The target, sulfur transfer complex subunit TusD from Candidatus Lokiarchaeota (possibly one domain of it): MKIGFAVMTEFLKYQQIYSLLKLIEAAKAKNHQITGIFFFGTGVLNIKKGAHLGKSTKNIPLELENLHDIPKYACQTWADNYAIFPEDTIQGLEITGLGELSNITKESDKMIFFGAHA

The starting binder, a nanobody: QVQLQESGGGLVQAGGSLTLSCAVSGLTLSEAAVGWFRQAPGKEREFVAAIVYLYGIIYYTDSVKGRFTISRDNAKNTVFLQMNSLKPEDTAVYYCAALRTDGIFDINDEDDYQYWGQGTQVTVSS

The predicted pose of the binder on its target:
């Protein structure tokens, strides 16, 4: 099975991001293909390297960076809104447009959204 | 209270067209995904199409691609399904369904849809 992810939530609500990491781990254990993870909205805050809250907070950008075999993308418009430039992102992250979200959706059997309240 | 009301169903000849409407109240489309599902006699209900307001993400099942078009009118809080080149196998009760996008969801899984309309019958005769 091919699974794509669209992430609007940031690591300040780390419970939802922990669920993402757990879902990825379970999918890999079942030999499912992860087609990509697309970050948009406040979700782009997850891919800013070095960002974290306090000593007890999991280093979410680093956890995502360590998923070396999974394509990761962030929306250009939202990255710009938060002044996140390519040099500020985790390794292996591409800043791109909604065309890539469409490609991930098209290639995936399941497309799982992590939505945020407006 | 969230309510969904389908309209536009009916009897049509093969090759014909119909437009289904789903009027949504109690839920703003900007906070929602809206999907169409259908159930033919003796079959399980199946996903047809969906639209997520945010970025206008649209998804179709393979059997309707190129024939059906989902769209929305945010001012009327209404979602439409334009069905062209209809075939007898498109005969079914068509349901609109909605979910709030402020959580974790799979757009084509009926179990993730929180609100459902009553359905509208579409019959395609040969």
């Amino acid at each position: 099975m091919k699974i794509g992810f669209a992430v609007m939530t940031e690591f300040l609500k780390y419970q939802q991001i922990y669920s993402l990491l757990k879902l990825i781990e379970a999918a890999k254990a079942k030999n499912h293909q992860i087609t990509g993870i697309f970050f948009f909205g406040t979700g782009v805050l997850n891919i800013k390297k070095g960002a974290h809250l306090g000593k007890s907070t999991k280093n979410i950008p680093l956890e995502l960076e360590n998923l070396h075999d999974i394509p990761k993308y962030a929306c250009q418009t939202w990255a710009d809104n938060y002044a996140i430039f390519p040099e500020d992102t985790i390794q292996g992250l591409e800043i791109t447009g909604l065309g890539e979200l469409s490609n991930i959706t098209k290639e995936s059997d399941k497309m799982i959204f992590f939505g945020a309240h407006a | 209270q969230v309510q969904l009301q389908e309209s536009g169903g009916g009897l049509v000849q093969a090759g014909g067209s119909l437009t289904l409407s789903c009027a949504v109240s109690g839920l703003t489309l900007s906070e929602a995904a809206v999907g169409w599902f259908r159930q033919a006699p003796g079959k399980e209900r199946e996903f047809v199409a969906a639209i997520v307001y945010l970025y206008g993400i649209i998804y179709y099942t393979d059997s309707v691609k190129g024939r059906f078009t989902i769209s929305r009118d945010n001012a009327k809080n209404t979602v439409f399904l334009q069905m062209n080149s209809l075939k007898p196998e498109d005969t079914a009760v068509y349901y609109c369904a909605a979910l709030r996008t402020d959580g974790i969801f799979d757009i084509n899984d009926e179990d993730d849809y929180q609100y459902w309309g009553q359905g509208t019958q579409v019959t395609v005769s040969s």

The site centers on a target strand running from Lys110 to Phe114, with the helix carrying Leu98, Leu101 and Thr105 alongside. The nanobody's CDR3 loop pairs with the strand through backbone hydrogen bonds, while CDR2 reaches the helix and nearby Phe40. Residues are numbered sequentially along each chain, not by an antibody scheme. Every structure and binding effect described here is a computational prediction, not a measurement.

The first design makes Y55F in CDR2, where the binder's tyrosine lies against target Phe40 and Leu98. Predicted affinity is about the same. The phenylalanine keeps Leu98 and trades Phe40 for Trp78, suggesting that the hydroxyl matters little here. The starting sequence remains the current lead.

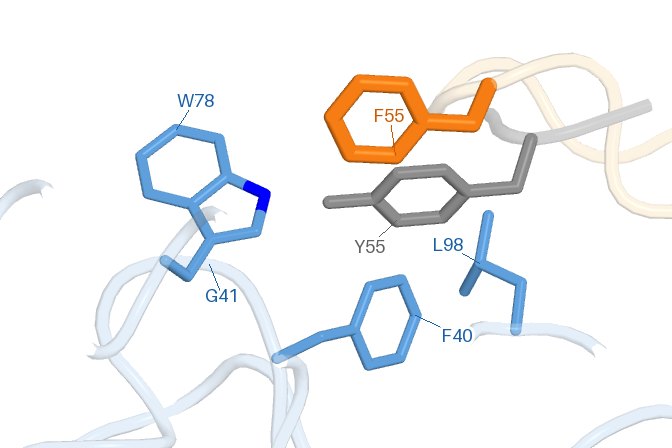
Y55F near target Phe40, Trp78 and Leu98, with the old side chain gray, the new one orange and target residues blue. Each close-up shows one of several predicted models, with close polar atoms joined by dashes; a bond that most other predictions lack is treated as absent in the text.

In CDR3, I104L replaces an isoleucine resting on target Phe114. This design is a poorer predicted binder and is dropped. It cannot be placed reliably on the target, so its contacts are unknown. Leucine is the same size but branches farther from the backbone, so shape may matter.

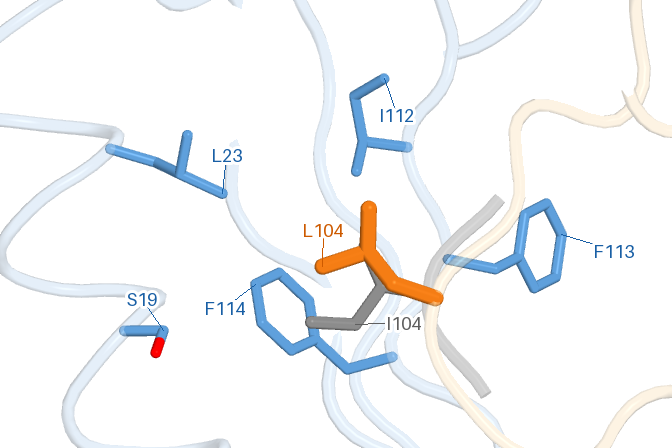
I104L beside target Ile112, Phe113 and Phe114.

N108D puts a negative charge on a CDR3 residue that only grazes target Asp109. The score hardly moves, and Asn108 stays. The aspartate does form a salt bridge with target Lys110, but the cost of stripping water from the charges may cancel the gain.

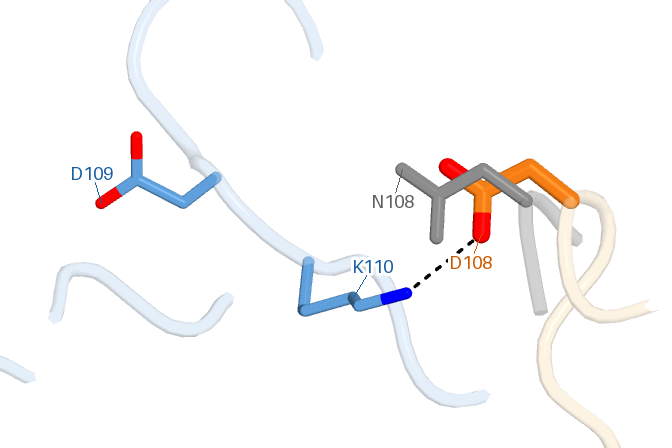
N108D with target Asp109 and Lys110.

Next is Y59H, at a CDR2 tyrosine that leans on target Thr105. The mutation is computed to be favorable and enters the current lead. Histidine keeps that contact and adds a hydrogen bond to the Thr105 backbone. Elsewhere, binder Lys65 bonds to the backbone of target Lys106 and binder Ile107 meets target Met111, although binder Asp62 approaches the like-charged target Asp109. The smaller ring probably lets this side of the nanobody settle closer.

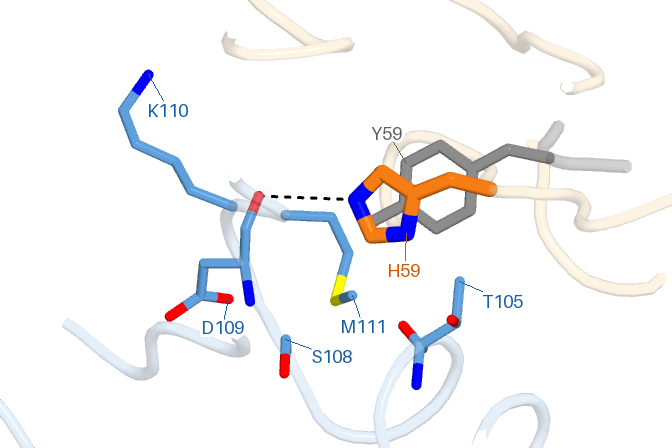
Y59H among target Thr105, Asp109 and Met111.

I107V shortens a CDR3 residue that touches target Met111 and Phe113 and shares a backbone hydrogen bond with Met111. Predicted binding is essentially unchanged, so isoleucine is retained. Valine keeps only the Phe113 contact, while the backbone of binder Ile58 gains a bond to target Thr105, perhaps offsetting the loss.

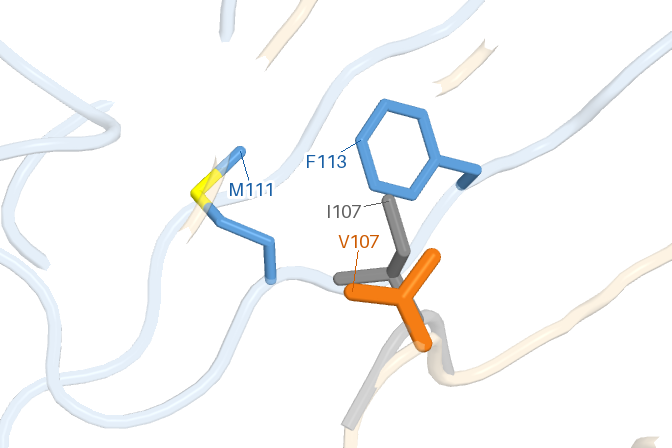
I107V with target Met111 and Phe113.

I104Y introduces an aromatic ring where the binder's isoleucine now contacts target Gln16 as well as Phe114. Predicted affinity is lower, and the mutation is set aside. The modelled arrangement is too uncertain to interpret. Taken with the leucine result, this suggests a need for isoleucine's compact, beta-branched shape, which also suits a strand-like backbone.

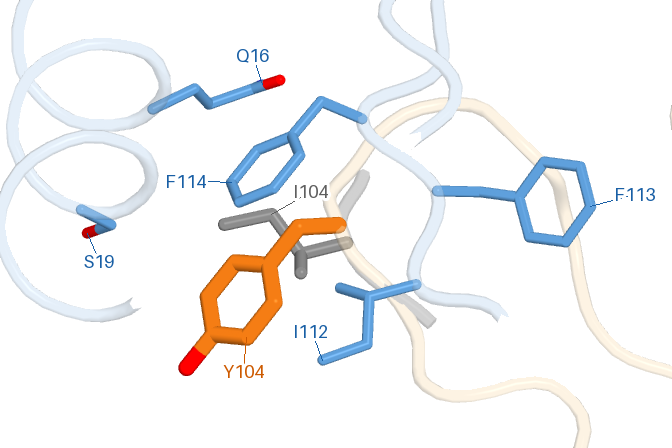
I104Y near target Gln16, Ile112 and Phe114.

D106W replaces the CDR3 aspartate that forms a salt bridge with target Lys110. The result is a far better predicted binder and becomes the current lead. Tryptophan spreads across target Ile3, Lys110, Met111 and Ile112. Binder Ile104 also reaches target Ile112 and the Ile58 backbone bonds to target Thr105, though His59 no longer presses against that threonine. Burying this largely nonpolar patch, presumably including the lysine's hydrocarbon stem, seems worth much more than the charge pair.

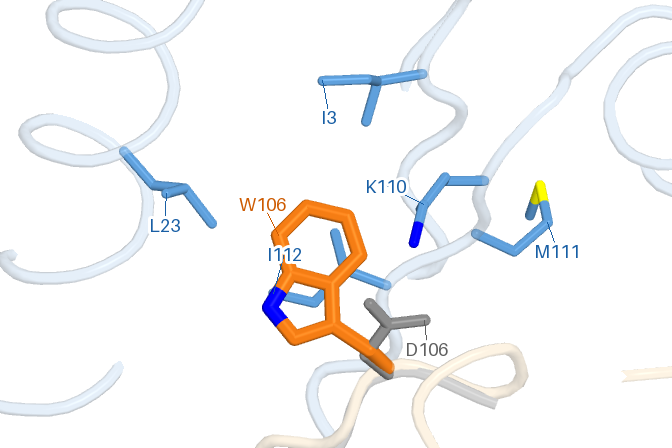
D106W with target Ile3, Lys110, Met111 and Ile112.

Back in CDR2, I58T changes a residue whose only link to the target is that backbone bond to Thr105. The design is superior by the score, and Thr58 is carried forward alongside His59 and Trp106. Threonine makes the same bond, so the contacts do not explain the gain. A more polar side chain may simply suit a position away from the target.

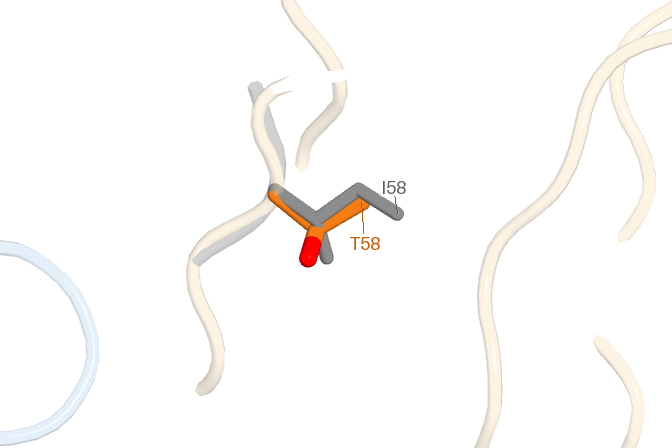
I58T, with no target residue near enough to be shown.

F105V removes a CDR3 ring that lies against target Phe113, at a position also joined to Phe113 backbone to backbone. Predicted affinity is much lower, so phenylalanine stays. Valine preserves both kinds of contact, but binder Ile104 loses target Gln16 and Ile112, and binder Tyr55 shifts from target Met8 toward Trp78 and Leu98. The large ring probably fills space that valine cannot, steadying its neighbors.

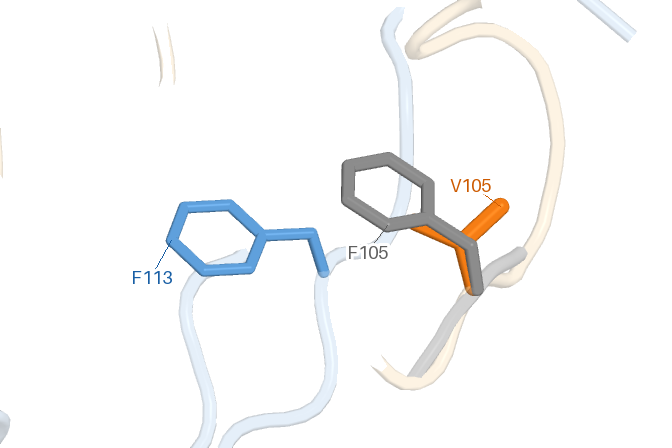
F105V beside target Phe113.

V52I adds a carbon to a CDR2 valine that also touches target Phe113. The computed effect is negligible, and the current lead stands. Isoleucine makes the same contact, so there appears to be a little spare room but no reward for filling it.

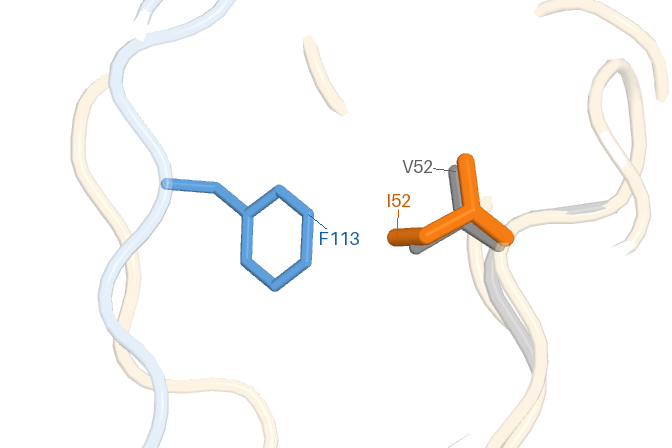
V52I beside target Phe113.

L54R places a positive charge at a CDR2 position with no lasting hold on the target. The design scores about level with the current lead and is not adopted. Arginine finds no stable partner either, which likely explains the indifference, although binder Tyr55 loses touch with target Met8.

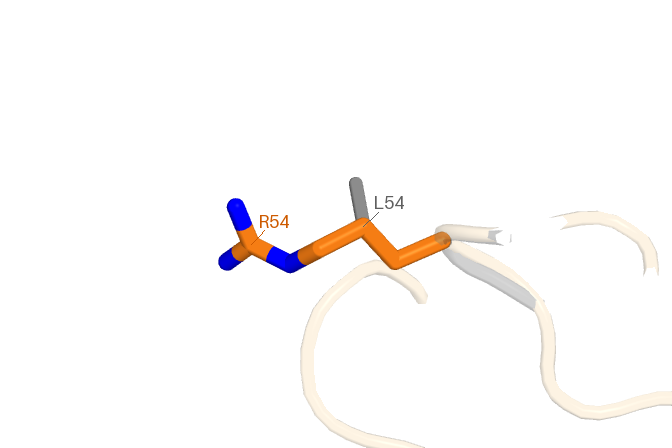
L54R, with no target residue close enough to draw.

L99V trims a CDR3 leucine that likewise makes no consistent target contact. Predicted affinity holds steady, and leucine is kept. Valine also stays clear of the target. Binder Trp106 picks up target Leu23 while Tyr55 loses target Met8, adjustments that seem to have little net effect.

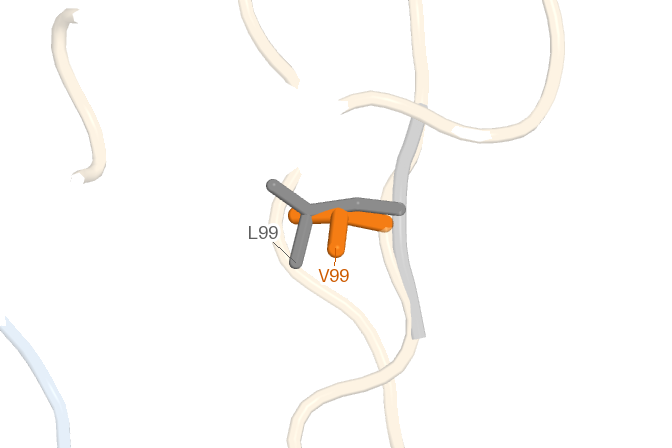
L99V, with no target residue within drawing range.

V52W puts tryptophan in place of the binder valine next to target Phe113. This is computed to be strongly unfavorable and is discarded. The new ring touches target Met8 and Phe40 as well as Phe113, yet more contacts need not mean a better fit. A space that accepts valine or isoleucine is probably crowded by tryptophan.

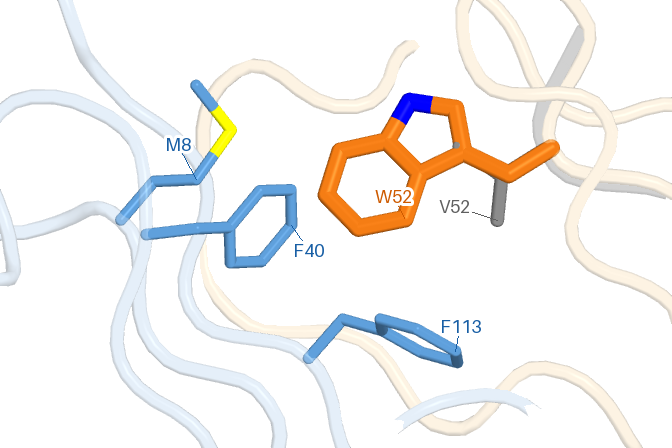
V52W among target Met8, Phe40 and Phe113.

I57F enlarges the CDR2 isoleucine that rests on target Leu101. The design is far inferior by the score, leaving the current lead in place. Phenylalanine reaches target Leu101, Ser102, Thr105 and Phe113, and new contacts appear elsewhere, including a backbone bond from binder Thr101 to target Ala116. However, binder Thr58 and His59 both lose their hydrogen bonds to Thr105, and His59 also loses one to the target Asp109 backbone. The ring may wedge CDR2 out of position.

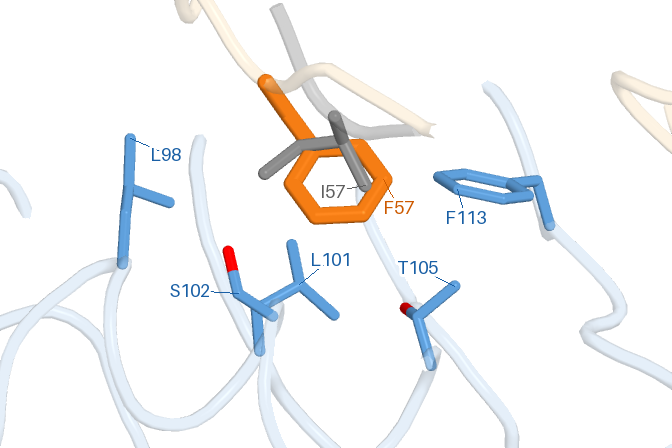
I57F with target Leu101, Ser102, Thr105 and Phe113.

I107L rearranges the binder side chain that contacts target Met111 and Phe113. It is neither a better nor a poorer predicted binder, and is not kept. Leucine holds the backbone bond to Met111 but makes side-chain contact only with Phe113. As with valine, a modest aliphatic group seems sufficient.

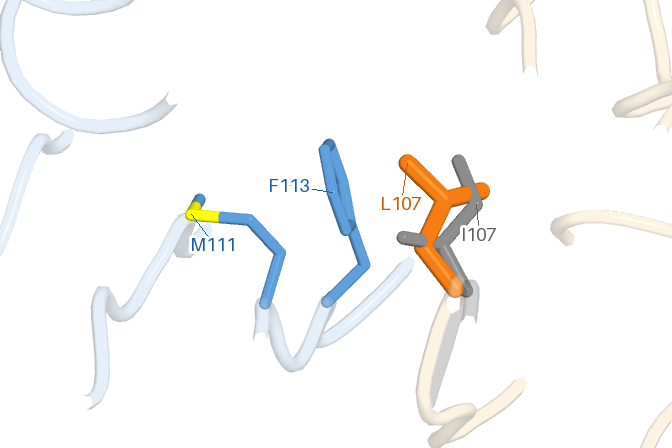
I107L with target Met111 and Phe113.

I107W swaps the same isoleucine, lying against target Met111 and Phe113, for tryptophan. Predicted affinity falls sharply, so Ile107 remains. No dependable binding geometry emerges. Since valine and leucine are tolerated, excess bulk is the likely cause.

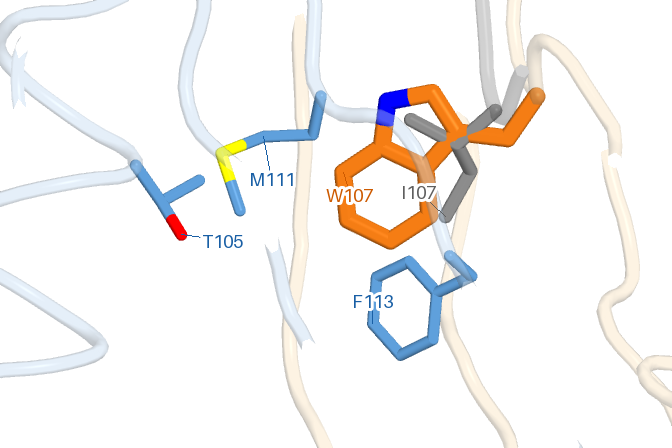
I107W near target Thr105, Met111 and Phe113.

H59Y restores the original tyrosine where the binder's histidine now bonds to the backbone of target Thr105 and Asp109 and touches Met111. The reversal is a much poorer predicted binder and is rejected. Tyrosine contacts Thr105 and Met111 and bonds to the backbone of target Ser108 and Asp109, but neither it nor binder Thr58 bonds to Thr105. Binder Ile104 also loses target Gln16, and the close approach of Asp62 to Asp109 disappears. The longer side chain probably holds CDR2 in a less suitable position, consistent with the earlier gain from histidine.

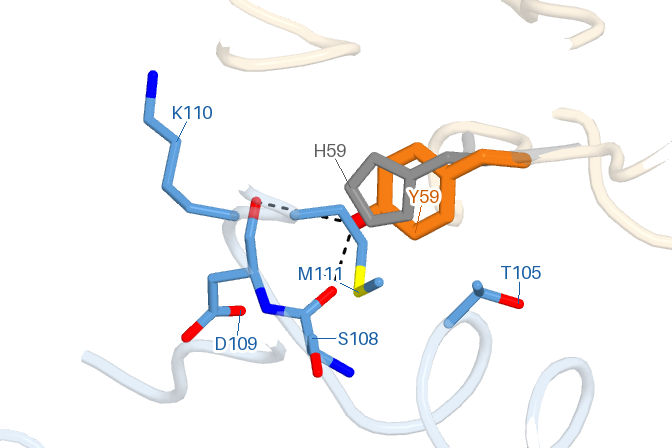
H59Y among target Thr105, Ser108, Asp109 and Met111.

The best design overall carries I58T/Y59H/D106W. It is a far better predicted binder than the start, with a confidently modelled interface.

Its sequence: QVQLQESGGGLVQAGGSLTLSCAVSGLTLSEAAVGWFRQAPGKEREFVAAIVYLYGITHYTDSVKGRFTISRDNAKNTVFLQMNSLKPEDTAVYYCAALRTDGIFWINDEDDYQYWGQGTQVTVSS

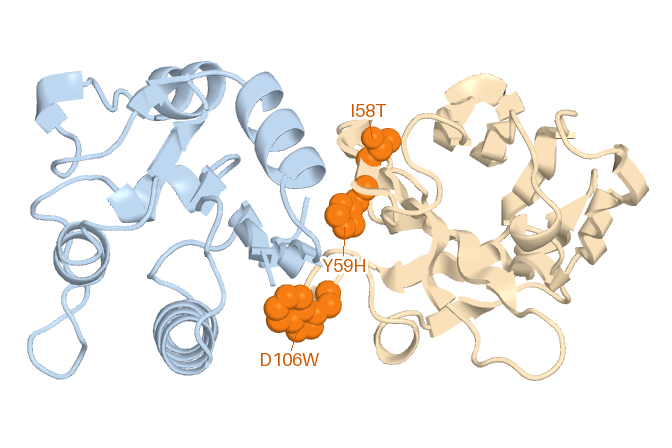
The final complex, target pale blue and binder pale orange, with side chains that differ from the start as orange spheres.

Against this target, the predictions favor a CDR3 that runs along the strand, with binder Gly103, Phe105 and Ile107 bonded to the backbone of target Gly115, Phe113 and Met111. The preferred side chains are isoleucine at 104 against target Phe114, a large ring at 105 against Phe113, tryptophan at 106 over the patch around Ile3 and Ile112, and a modest aliphatic group at 107. In CDR2, they favor valine or isoleucine at 52, isoleucine at 57, threonine at 58, and histidine at 59 bonding to the backbone of target Thr105 and Asp109. Either tyrosine or phenylalanine serves at 55, while the changes tried at 54 and 99 make little difference.

The predictions argue against bulky rings at binder positions 52, 57 and 107, tyrosine at 59, leucine or tyrosine at 104, and shrinking Phe105. They also offer little reason to pursue salt bridges with target Lys110, since covering the nonpolar surface around it is computed to do far more.